# Fitting two helices against a DNA methylase

A tyrosine on a helix of the N-6 DNA methylase from Limosilactobacillus offers a binder both a ring to lean on and a hydroxyl for hydrogen bonding. Both helices of our 63-residue starting minibinder meet it, at a site rich in charged side chains.

Target sequence: MLSQDNELIALIAEGSAENAILTVLMEHDGLKYKKENIFQGEIIRCRNGKEFARRFLNKSINRKVKVYRILDSRNERFRLPLAYKSKVSEVINLYTRPEIEILHIINNDDYQRYKKQAHIKPSIYAKEHYKDLQNIKSYNENYEFWDRNYNRLIRSLKLYKKYSNNKEQCIADILSN

Starting binder: SEIAELQALYRQYVAQLRAVARDLDAHEARFGGDDDRARDYRRQIRFHHRQARRVQAQIDALS

Structure prediction before any mutation:
């Protein structure tokens, strides 16, 4: 798509698991955006729009930046200072509720059983039920697991979109296919 | 044997990977932010994963 080829794409994630998952997708060419168009060439950890602008937009850039924020259930605002708004074409939130670790539950074909106890955090549920996920929030455990199980990552992301009834944009919306 | 040497090399990459992963976890717990040290640790993790995967493919080809 022409606008995607013309824009820089910023992928913002605060969590190590989200960072690892997005990195795996980028390395496997699984995102609909080319690696060369990824702003900074890597996943950005950043709390808010003010920090993003201070760290990355106070420099001369020749292309507008499209921002994707990888979020769980949190509702933190992403406000850009007025001086920097012209450098950003759009800010899009990609939700994985209630936690990114729901993808492990989906991968184990356990989503319907989990829904009956959904007051329990997915990370707690997964640690209880799947013994091979000892440090479920770590960068390395998620990177190794999803790199080795790449087809299952894609399947789980697409199933999440289906299970969420398309109410919100999610990571599956930026997959290459 | 060649397979034994490759298996030893694989274990070296995995050992380095685990050491860096521990250092990254400690760094993130203490400082919380995305800084140059954390990014360098993540690059090292990806490097060692890539090398371990390459060596495993060589082992598989000889097996």
């Amino acid at each position: 798509m022409l606008s995607q080829d013309n824009e820089l794409i910023a992928l913002i994630a605060e969590g190590s698991a989200e960072n690892a998952i997005l990195t795996v997708l980028m390395e496997h060419d699984g995102l609909k955006y080319k690696k060369e168009n990824i702003f900074q060439g890597e996943i950005i950890r950043c709390r808010n729009g003010k920090e993003f602008a201070r760290r990355f937009l106070n420099k001369s850039i020749n292309r507008k930046v499209k921002v994707y924020r990888i979020l769980d259930s949190r509702n933190e605002r992403f406000r850009l200072p007025l001086a920097y708004k012209s450098k950003v074409s759009e800010v899009i939130n990609l939700y994985t509720r209630p936690e990114i670790e729901i993808l492990h539950i989906i991968n184990n074909d356990d989503y319907q059983r989990y829904k009956k106890q959904a007051h329990i955090k997915p990370s707690i549920y997964a640690k209880e039920h799947y013994k091979d996920l000892q440090n479920i929030k770590s960068y390395n455990e998620n990177y190794e697991f999803w790199d080795r199980n790449y087809n299952r990552l894609i399947r789980s992301l697409k199933l999440y979109k289906k299970y969420s009834n398309n109410k919100e944009q999610c990571i599956a919306d930026i997959l290459s296919n | 044997s060649e397979i034994a040497e490759l298996q030893a090399l694989y274990r070296q990459y995995v050992a380095q990977l685990r050491a860096v992963a521990r250092d990254l976890d400690a760094h993130e717990a203490r400082f919380g932010g995305d800084d140059d040290r954390a990014r360098d640790y993540r690059r090292q993790i990806r490097f060692h994963h890539r090398q371990a995967r390459r060596v495993q493919a060589q082992i598989d080809a000889l097996s």

All structures and outcomes here are computed, not measured, and changes in binding reflect how a structure prediction model rates each interface. Every replacement is made in the binder and judged against the working design, the best so far.

## Along the target's helices

Problem: Asp25, in the binder's first helix, grazes target Asn135 and Ser138. Does leucine in place of Asp25 weaken or strengthen the predicted association?

Solution: It weakens it greatly, and the variant cannot be placed reliably. A greasy side chain may suit these polar neighbors poorly.

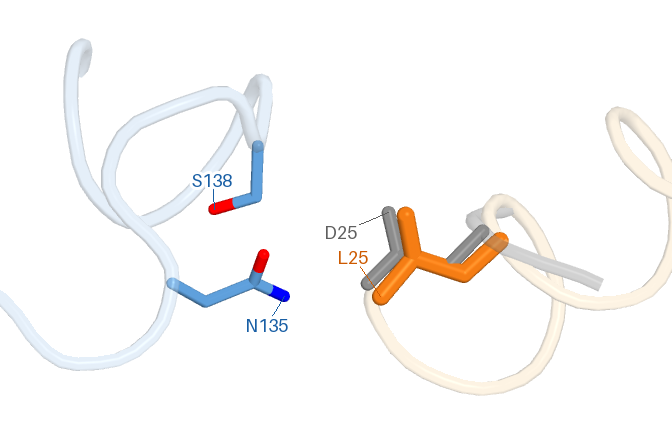
Leucine (orange) in place of Asp25 (gray), overlaid on the earlier pose, with target Asn135 and Ser138 (blue). These views use one predicted model apiece and draw its polar contacts as dashes; only those that persist from model to model count as bonds in the text.

Problem: Arg46, in the binder's second helix, lies against target Thr23 and Tyr143, pairs with Glu27 and hydrogen-bonds to Tyr139. Is valine in place of Arg46 a gain-of-affinity replacement?

Solution: Yes, predicted affinity improves greatly, and Val46 enters the working design. It keeps the target Tyr143 contact, and binder Arg53 gains a hydrogen bond to that tyrosine. A compact, nonpolar group probably fits better beside the ring.

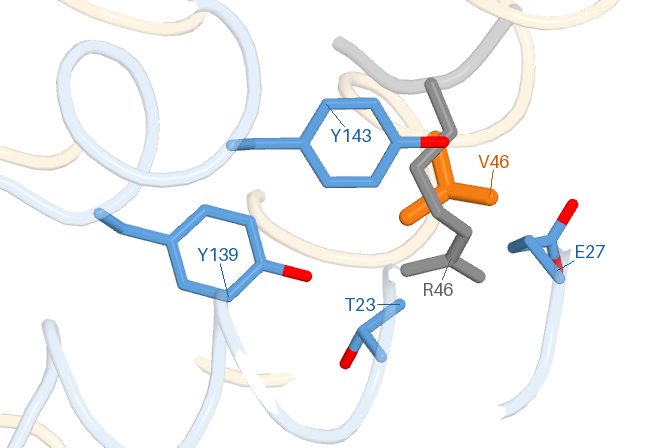
Valine in place of Arg46, with target Thr23, Glu27, Tyr139 and Tyr143.

Problem: Binder Ala21, in the first helix, rests against target Asn140. Is threonine in place of Ala21 affinity-enhancing, affinity-reducing or neutral?

Solution: Strongly affinity-reducing, in the model. Threonine still meets Asn140, but hydrogen bonds from binder Asp25 to target Asn135 and binder Arg53 to target Tyr143 disappear. Its branched side chain may need too much room.

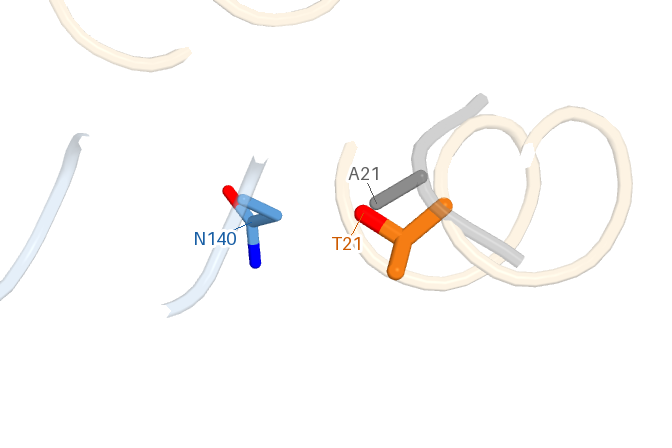
Threonine in place of Ala21, with target Asn140.

## Around target Glu42, Arg45 and Arg55

Problem: Consider glycine in place of Arg39, a second-helix residue that forms a salt bridge with target Glu42 near target Arg55. Does it raise, lower or preserve binding?

Solution: It lowers predicted binding. Glycine makes no lasting contact, and binder Arg53 loses its bond to target Tyr143. Losing the bridge and loosening the helix probably outweigh any relief from repulsion by Arg55.

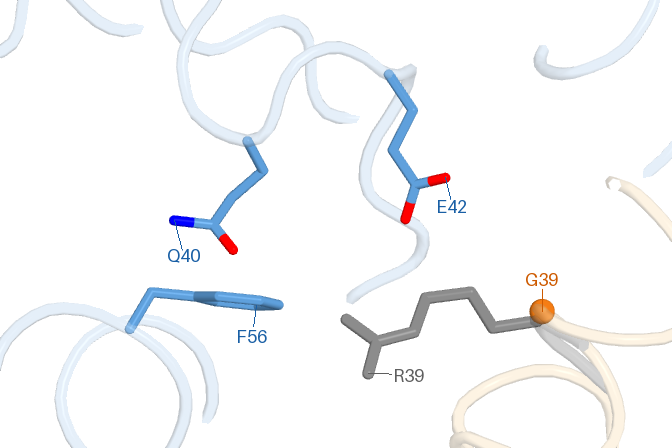
Glycine in place of Arg39, with target Gln40, Glu42 and Phe56.

Problem: Binder Asp36, early in the second helix, only brushes target Arg55. How does serine in place of Asp36 compare with the working design?

Solution: Its predicted affinity falls far short. Serine has no steady partner, binder Asp34 sits near the similarly charged target Glu51, and binder Arg53 loses its bond to target Tyr143. The negative charge may help even without close contact.

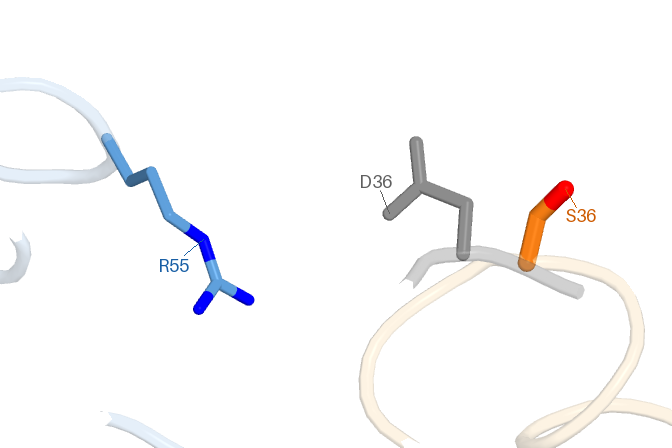
Serine in place of Asp36, with target Arg55.

Problem: Binder Arg42, in the second helix, leans on target Tyr139 near target Arg45. Does lysine in place of Arg42 weaken or strengthen the association?

Solution: It sharply weakens the modelled association. Lysine still meets Tyr139, but binder Glu28 and Asp34 lose their salt bridges to Arg45, and Asp34 trades its backbone hydrogen bond to target Arg55 for a salt bridge. Arginine's shape seems to matter beyond its charge.

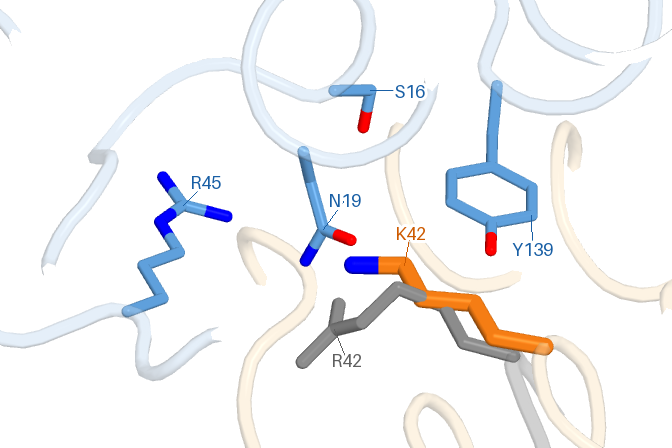
Lysine in place of Arg42, with target Ser16, Asn19, Arg45 and Tyr139.

Problem: Next door, binder Arg43 forms a salt bridge with target Glu42. Does threonine in place of Arg43 bring a gain in affinity?

Solution: No, it reduces predicted affinity. The bridge goes, as does the bond from binder Arg53 to target Tyr143. Short, uncharged threonine presumably cannot engage the glutamate.

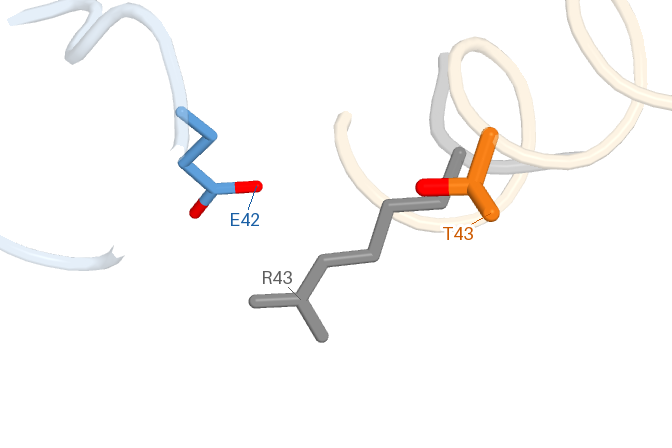
Threonine in place of Arg43, with target Glu42.

Problem: Return to the binder arginine that lies against target Tyr139. Classify tryptophan in place of Arg42 as affinity-enhancing, affinity-reducing or neutral.

Solution: Strongly affinity-reducing, by prediction. No trustworthy arrangement emerges, so contacts cannot explain it, though the rigid rings may be too bulky here.

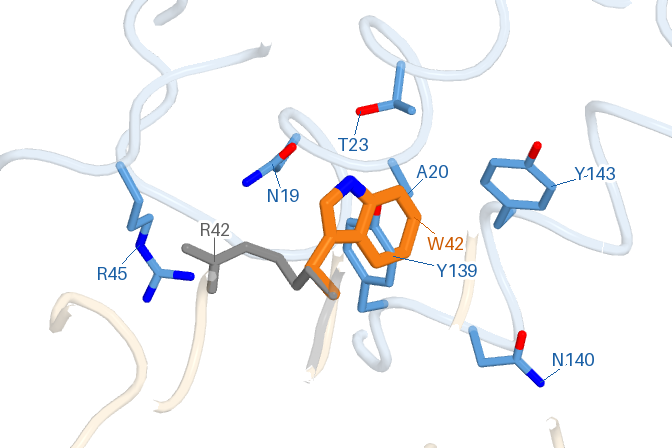
Tryptophan in place of Arg42, overlaid on the earlier pose, with target residues including Asn19, Arg45 and Tyr139.

Problem: Consider aspartate in place of Glu28, a first-helix residue that hydrogen-bonds to target Ser16 and pairs with target Arg45. Does it raise, lower or preserve binding?

Solution: It greatly lowers computed binding. Aspartate keeps Arg45 but misses Ser16. Binder Asp34 rearranges its contacts, and binder Asp25 and Arg53 lose hydrogen bonds. With charge unchanged, shorter reach is the likely cause.

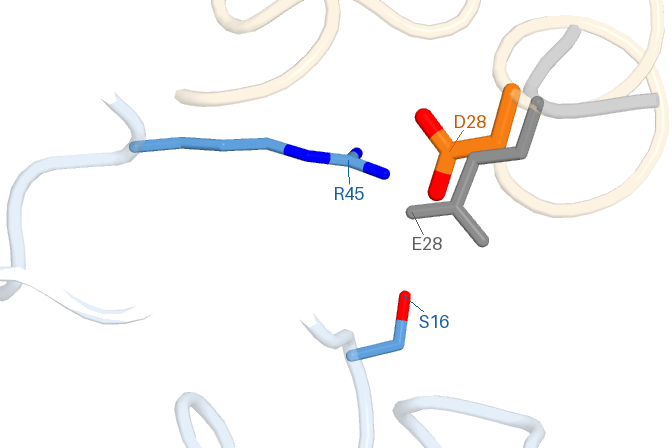
Aspartate in place of Glu28, with target Ser16 and Arg45.

## Target Tyr139, Asn140 and the binder's loop

Problem: In the second helix, binder Ile45 sits against target Tyr139 and Asn140, while binder Arg50 pairs with target Glu27. How does a variant with tyrosine in place of Ile45 and valine in place of Arg50 compare with the working design?

Solution: It falls far short in predicted affinity, and its placement is uncertain. Crowding by tyrosine, the missing charge or both could be responsible.

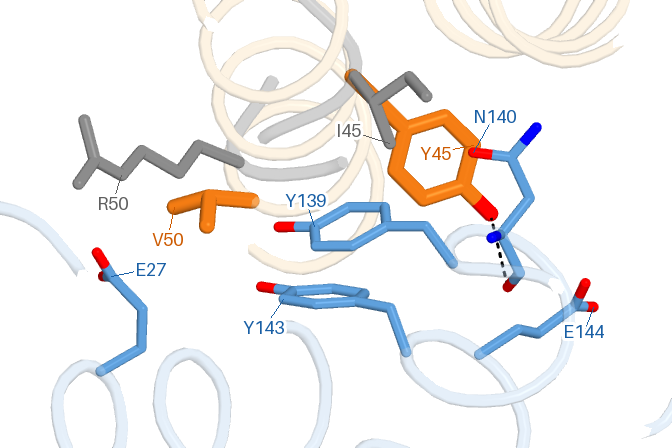
Tyrosine in place of Ile45 and valine in place of Arg50, with target residues including Glu27, Tyr139 and Asn140.

Problem: Binder Leu17, in the first helix, skims target Asn140 and Glu144. Does alanine in place of Leu17 weaken or strengthen the association?

Solution: It strengthens the predicted association, and Ala17 is carried forward. Alanine only grazes Asn140. Binder Tyr10 gains a hydrogen bond to target Arg148, while binder Asp25, Glu28 and Asp34 lose polar contacts. These mixed changes offer no clear explanation.

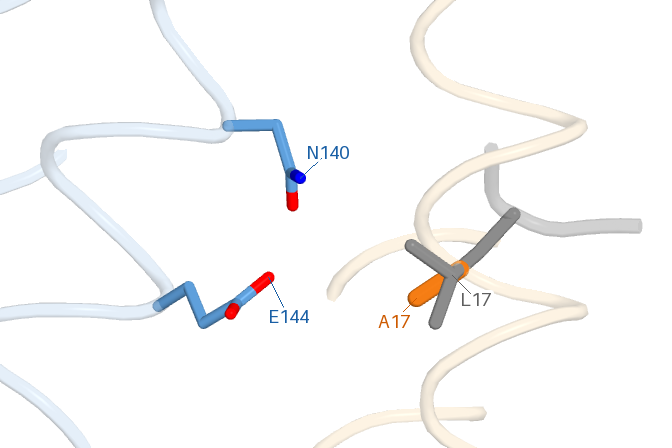
Alanine in place of Leu17, with target Asn140 and Glu144.

Problem: Binder Arg42 still rests on target Tyr139. Is proline in place of Arg42 a gain-of-affinity replacement?

Solution: No, predicted affinity drops steeply. Proline touches Tyr139, but binder Asp34 leaves target Arg45 and pairs with target Arg47. Lacking a backbone amide hydrogen, proline probably disturbs the second helix.

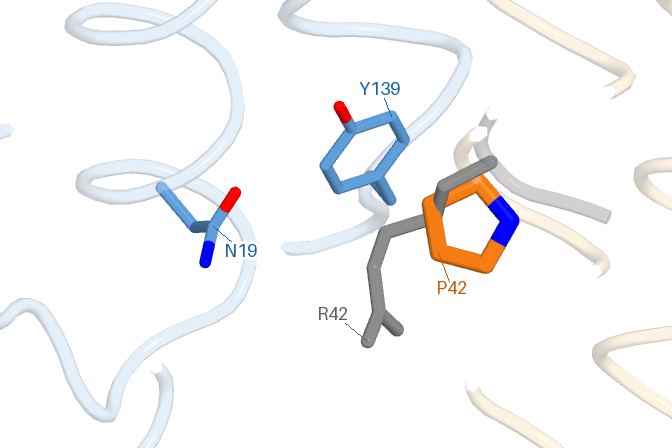
Proline in place of Arg42, with target Asn19 and Tyr139.

Problem: Binder Ala21 contacts target Asn140, while Asp34, in the binder's loop, lies against target Arg45 and pairs with target Arg55. Classify glycine in place of Ala21 plus serine in place of Asp34 as affinity-enhancing, affinity-reducing or neutral.

Solution: Affinity-enhancing in the model, and both join the working design. Glycine just brushes Asn140. Serine hydrogen-bonds to the backbone of Arg45 and, through its own backbone, to Arg55. Binder Asp25 and Glu28 regain their bonds to target Asn135 and Ser16. The binder may sit more comfortably, but neither replacement can be credited alone.

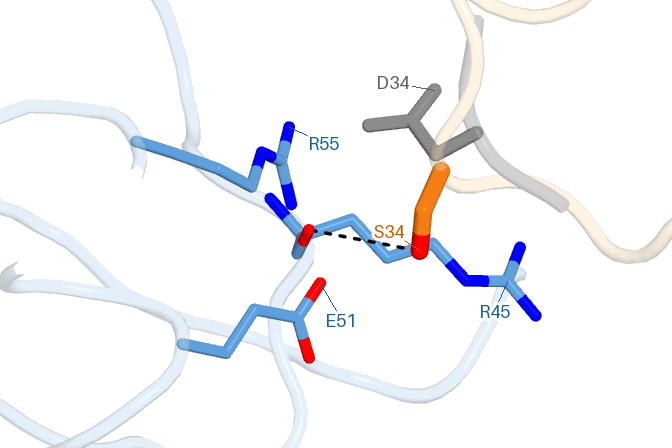
Serine in place of Asp34, with target Arg45, Glu51 and Arg55.

## The rim and the tyrosine patch

Problem: Consider histidine in place of Arg53, a second-helix residue that touches target His28 and forms a salt bridge with target Asp147. Does it raise, lower or preserve binding?

Solution: It roughly preserves predicted binding, and Arg53 stays. Histidine lies against Asp147 and hydrogen-bonds to it, which may compensate for the bridge.

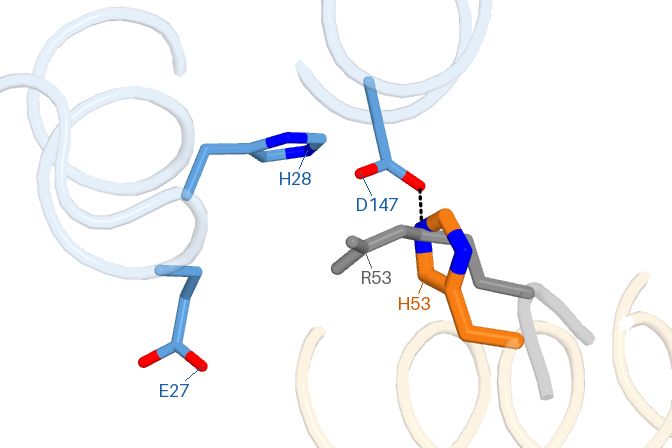
Histidine in place of Arg53, with target Glu27, His28 and Asp147.

Problem: In the binder's first helix, Ile3 has no regular target partner and Val14 skims target Glu144 and Arg148. How does leucine in place of both Ile3 and Val14 compare with the working design?

Solution: It matches it closely in predicted affinity, and neither replacement is kept. Leu3 stays clear and Leu14 grazes Arg148, so these mild changes are probably too peripheral to matter.

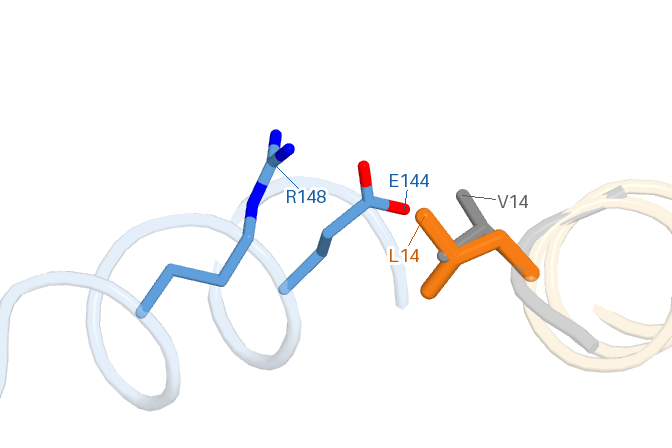
Leucine in place of Val14, with target Glu144 and Arg148.

Problem: Binder Arg50 forms a salt bridge with target Glu27. Does lysine in place of Arg50 weaken or strengthen the predicted association?

Solution: It does neither appreciably, so Arg50 remains. Lysine keeps the bridge, despite lying near target Lys35, suggesting that either positive side chain serves.

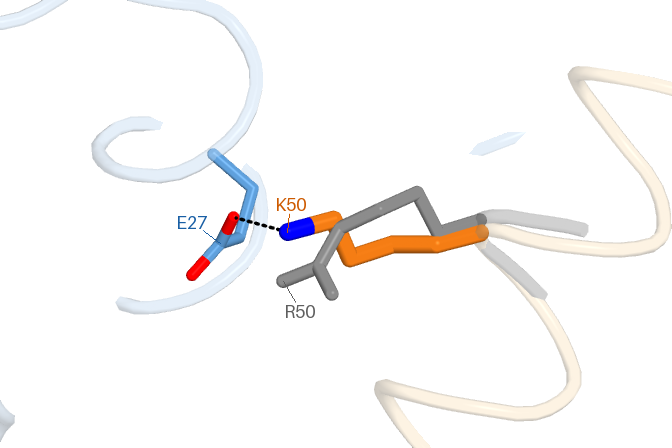
Lysine in place of Arg50, with target Glu27.

Problem: Binder Asp25 now hydrogen-bonds to target Asn135. Is asparagine in place of Asp25 a gain-of-affinity replacement?

Solution: No, predicted affinity is about unchanged, and Asp25 stays. Asparagine loses the bond and lightly touches target Ser138 and Tyr139. Given leucine's result, polarity may matter more here than charge or that particular bond.

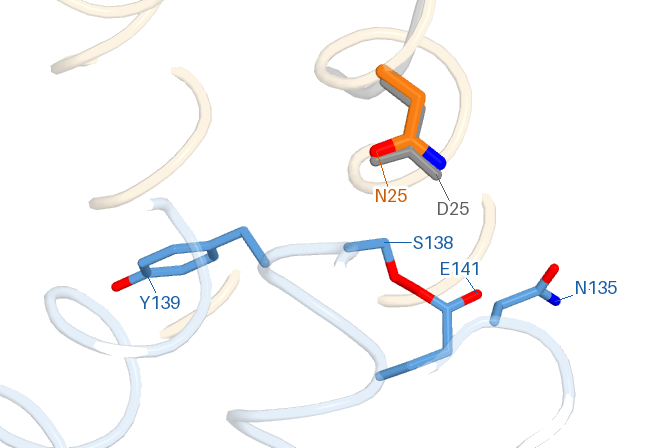
Asparagine in place of Asp25, with target Asn135, Ser138, Tyr139 and Glu141.

Problem: Binder Ile45 nestles against target Tyr139 and Asn140. Classify valine in place of Ile45 as affinity-enhancing, affinity-reducing or neutral.

Solution: Neutral, by prediction, and Ile45 is retained. Valine touches the same residues, so isoleucine's extra carbon appears dispensable.

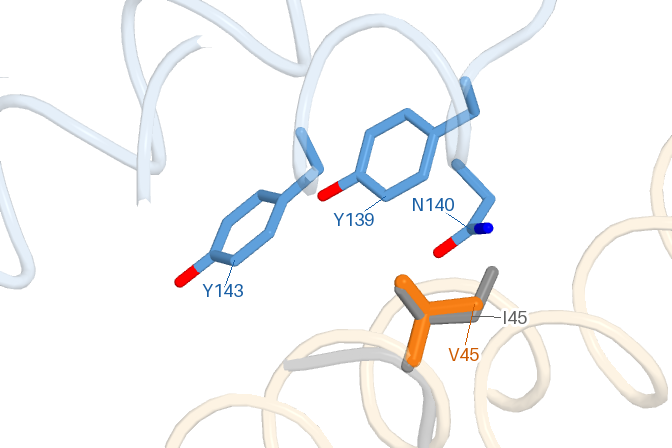
Valine in place of Ile45, with target Tyr139, Asn140 and Tyr143.

## The whole interface

The best design overall has alanine in place of Leu17, glycine in place of Ala21, serine in place of Asp34 and valine in place of Arg46. Its interface is confidently modelled, and its predicted binding is far better than the starting binder's.

Final binder: SEIAELQALYRQYVAQARAVGRDLDAHEARFGGSDDRARDYRRQIVFHHRQARRVQAQIDALS

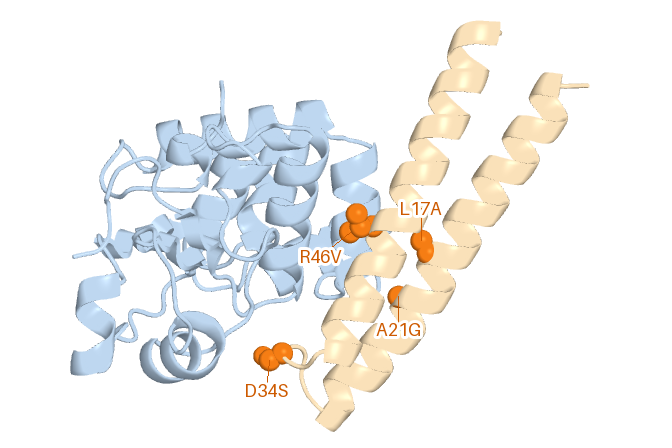
The final complex, with the target pale blue, the binder pale orange and side chains that differ from the start as orange spheres.

At the center, the predictions favor compact, nonpolar side chains against target Tyr139 and Tyr143: isoleucine or valine at binder position 45 and valine at 46. Binder Leu24 also meets Tyr139, though it is never varied. Position 42 prefers arginine to every alternative tried. Facing target Asn140, small residues are favored: alanine at 17, and glycine at 21 when accompanied by serine at 34 in the loop.

Around that center, the predictions favor matching charges with enough reach: glutamate at binder position 28 for target Ser16 and Arg45, arginines at 39 and 43 for target Glu42, and aspartate at 36 near target Arg55. There is more freedom at binder positions 25 (aspartate or asparagine), 50 (arginine or lysine) and 53 (arginine or histidine).

They argue against leucine at 25, threonine at 21, a shortened acid at 28, arginine at 46, and tyrosine at 45 combined with valine at 50. They also warn against stripping the charges from the start of the second helix or placing proline at 42.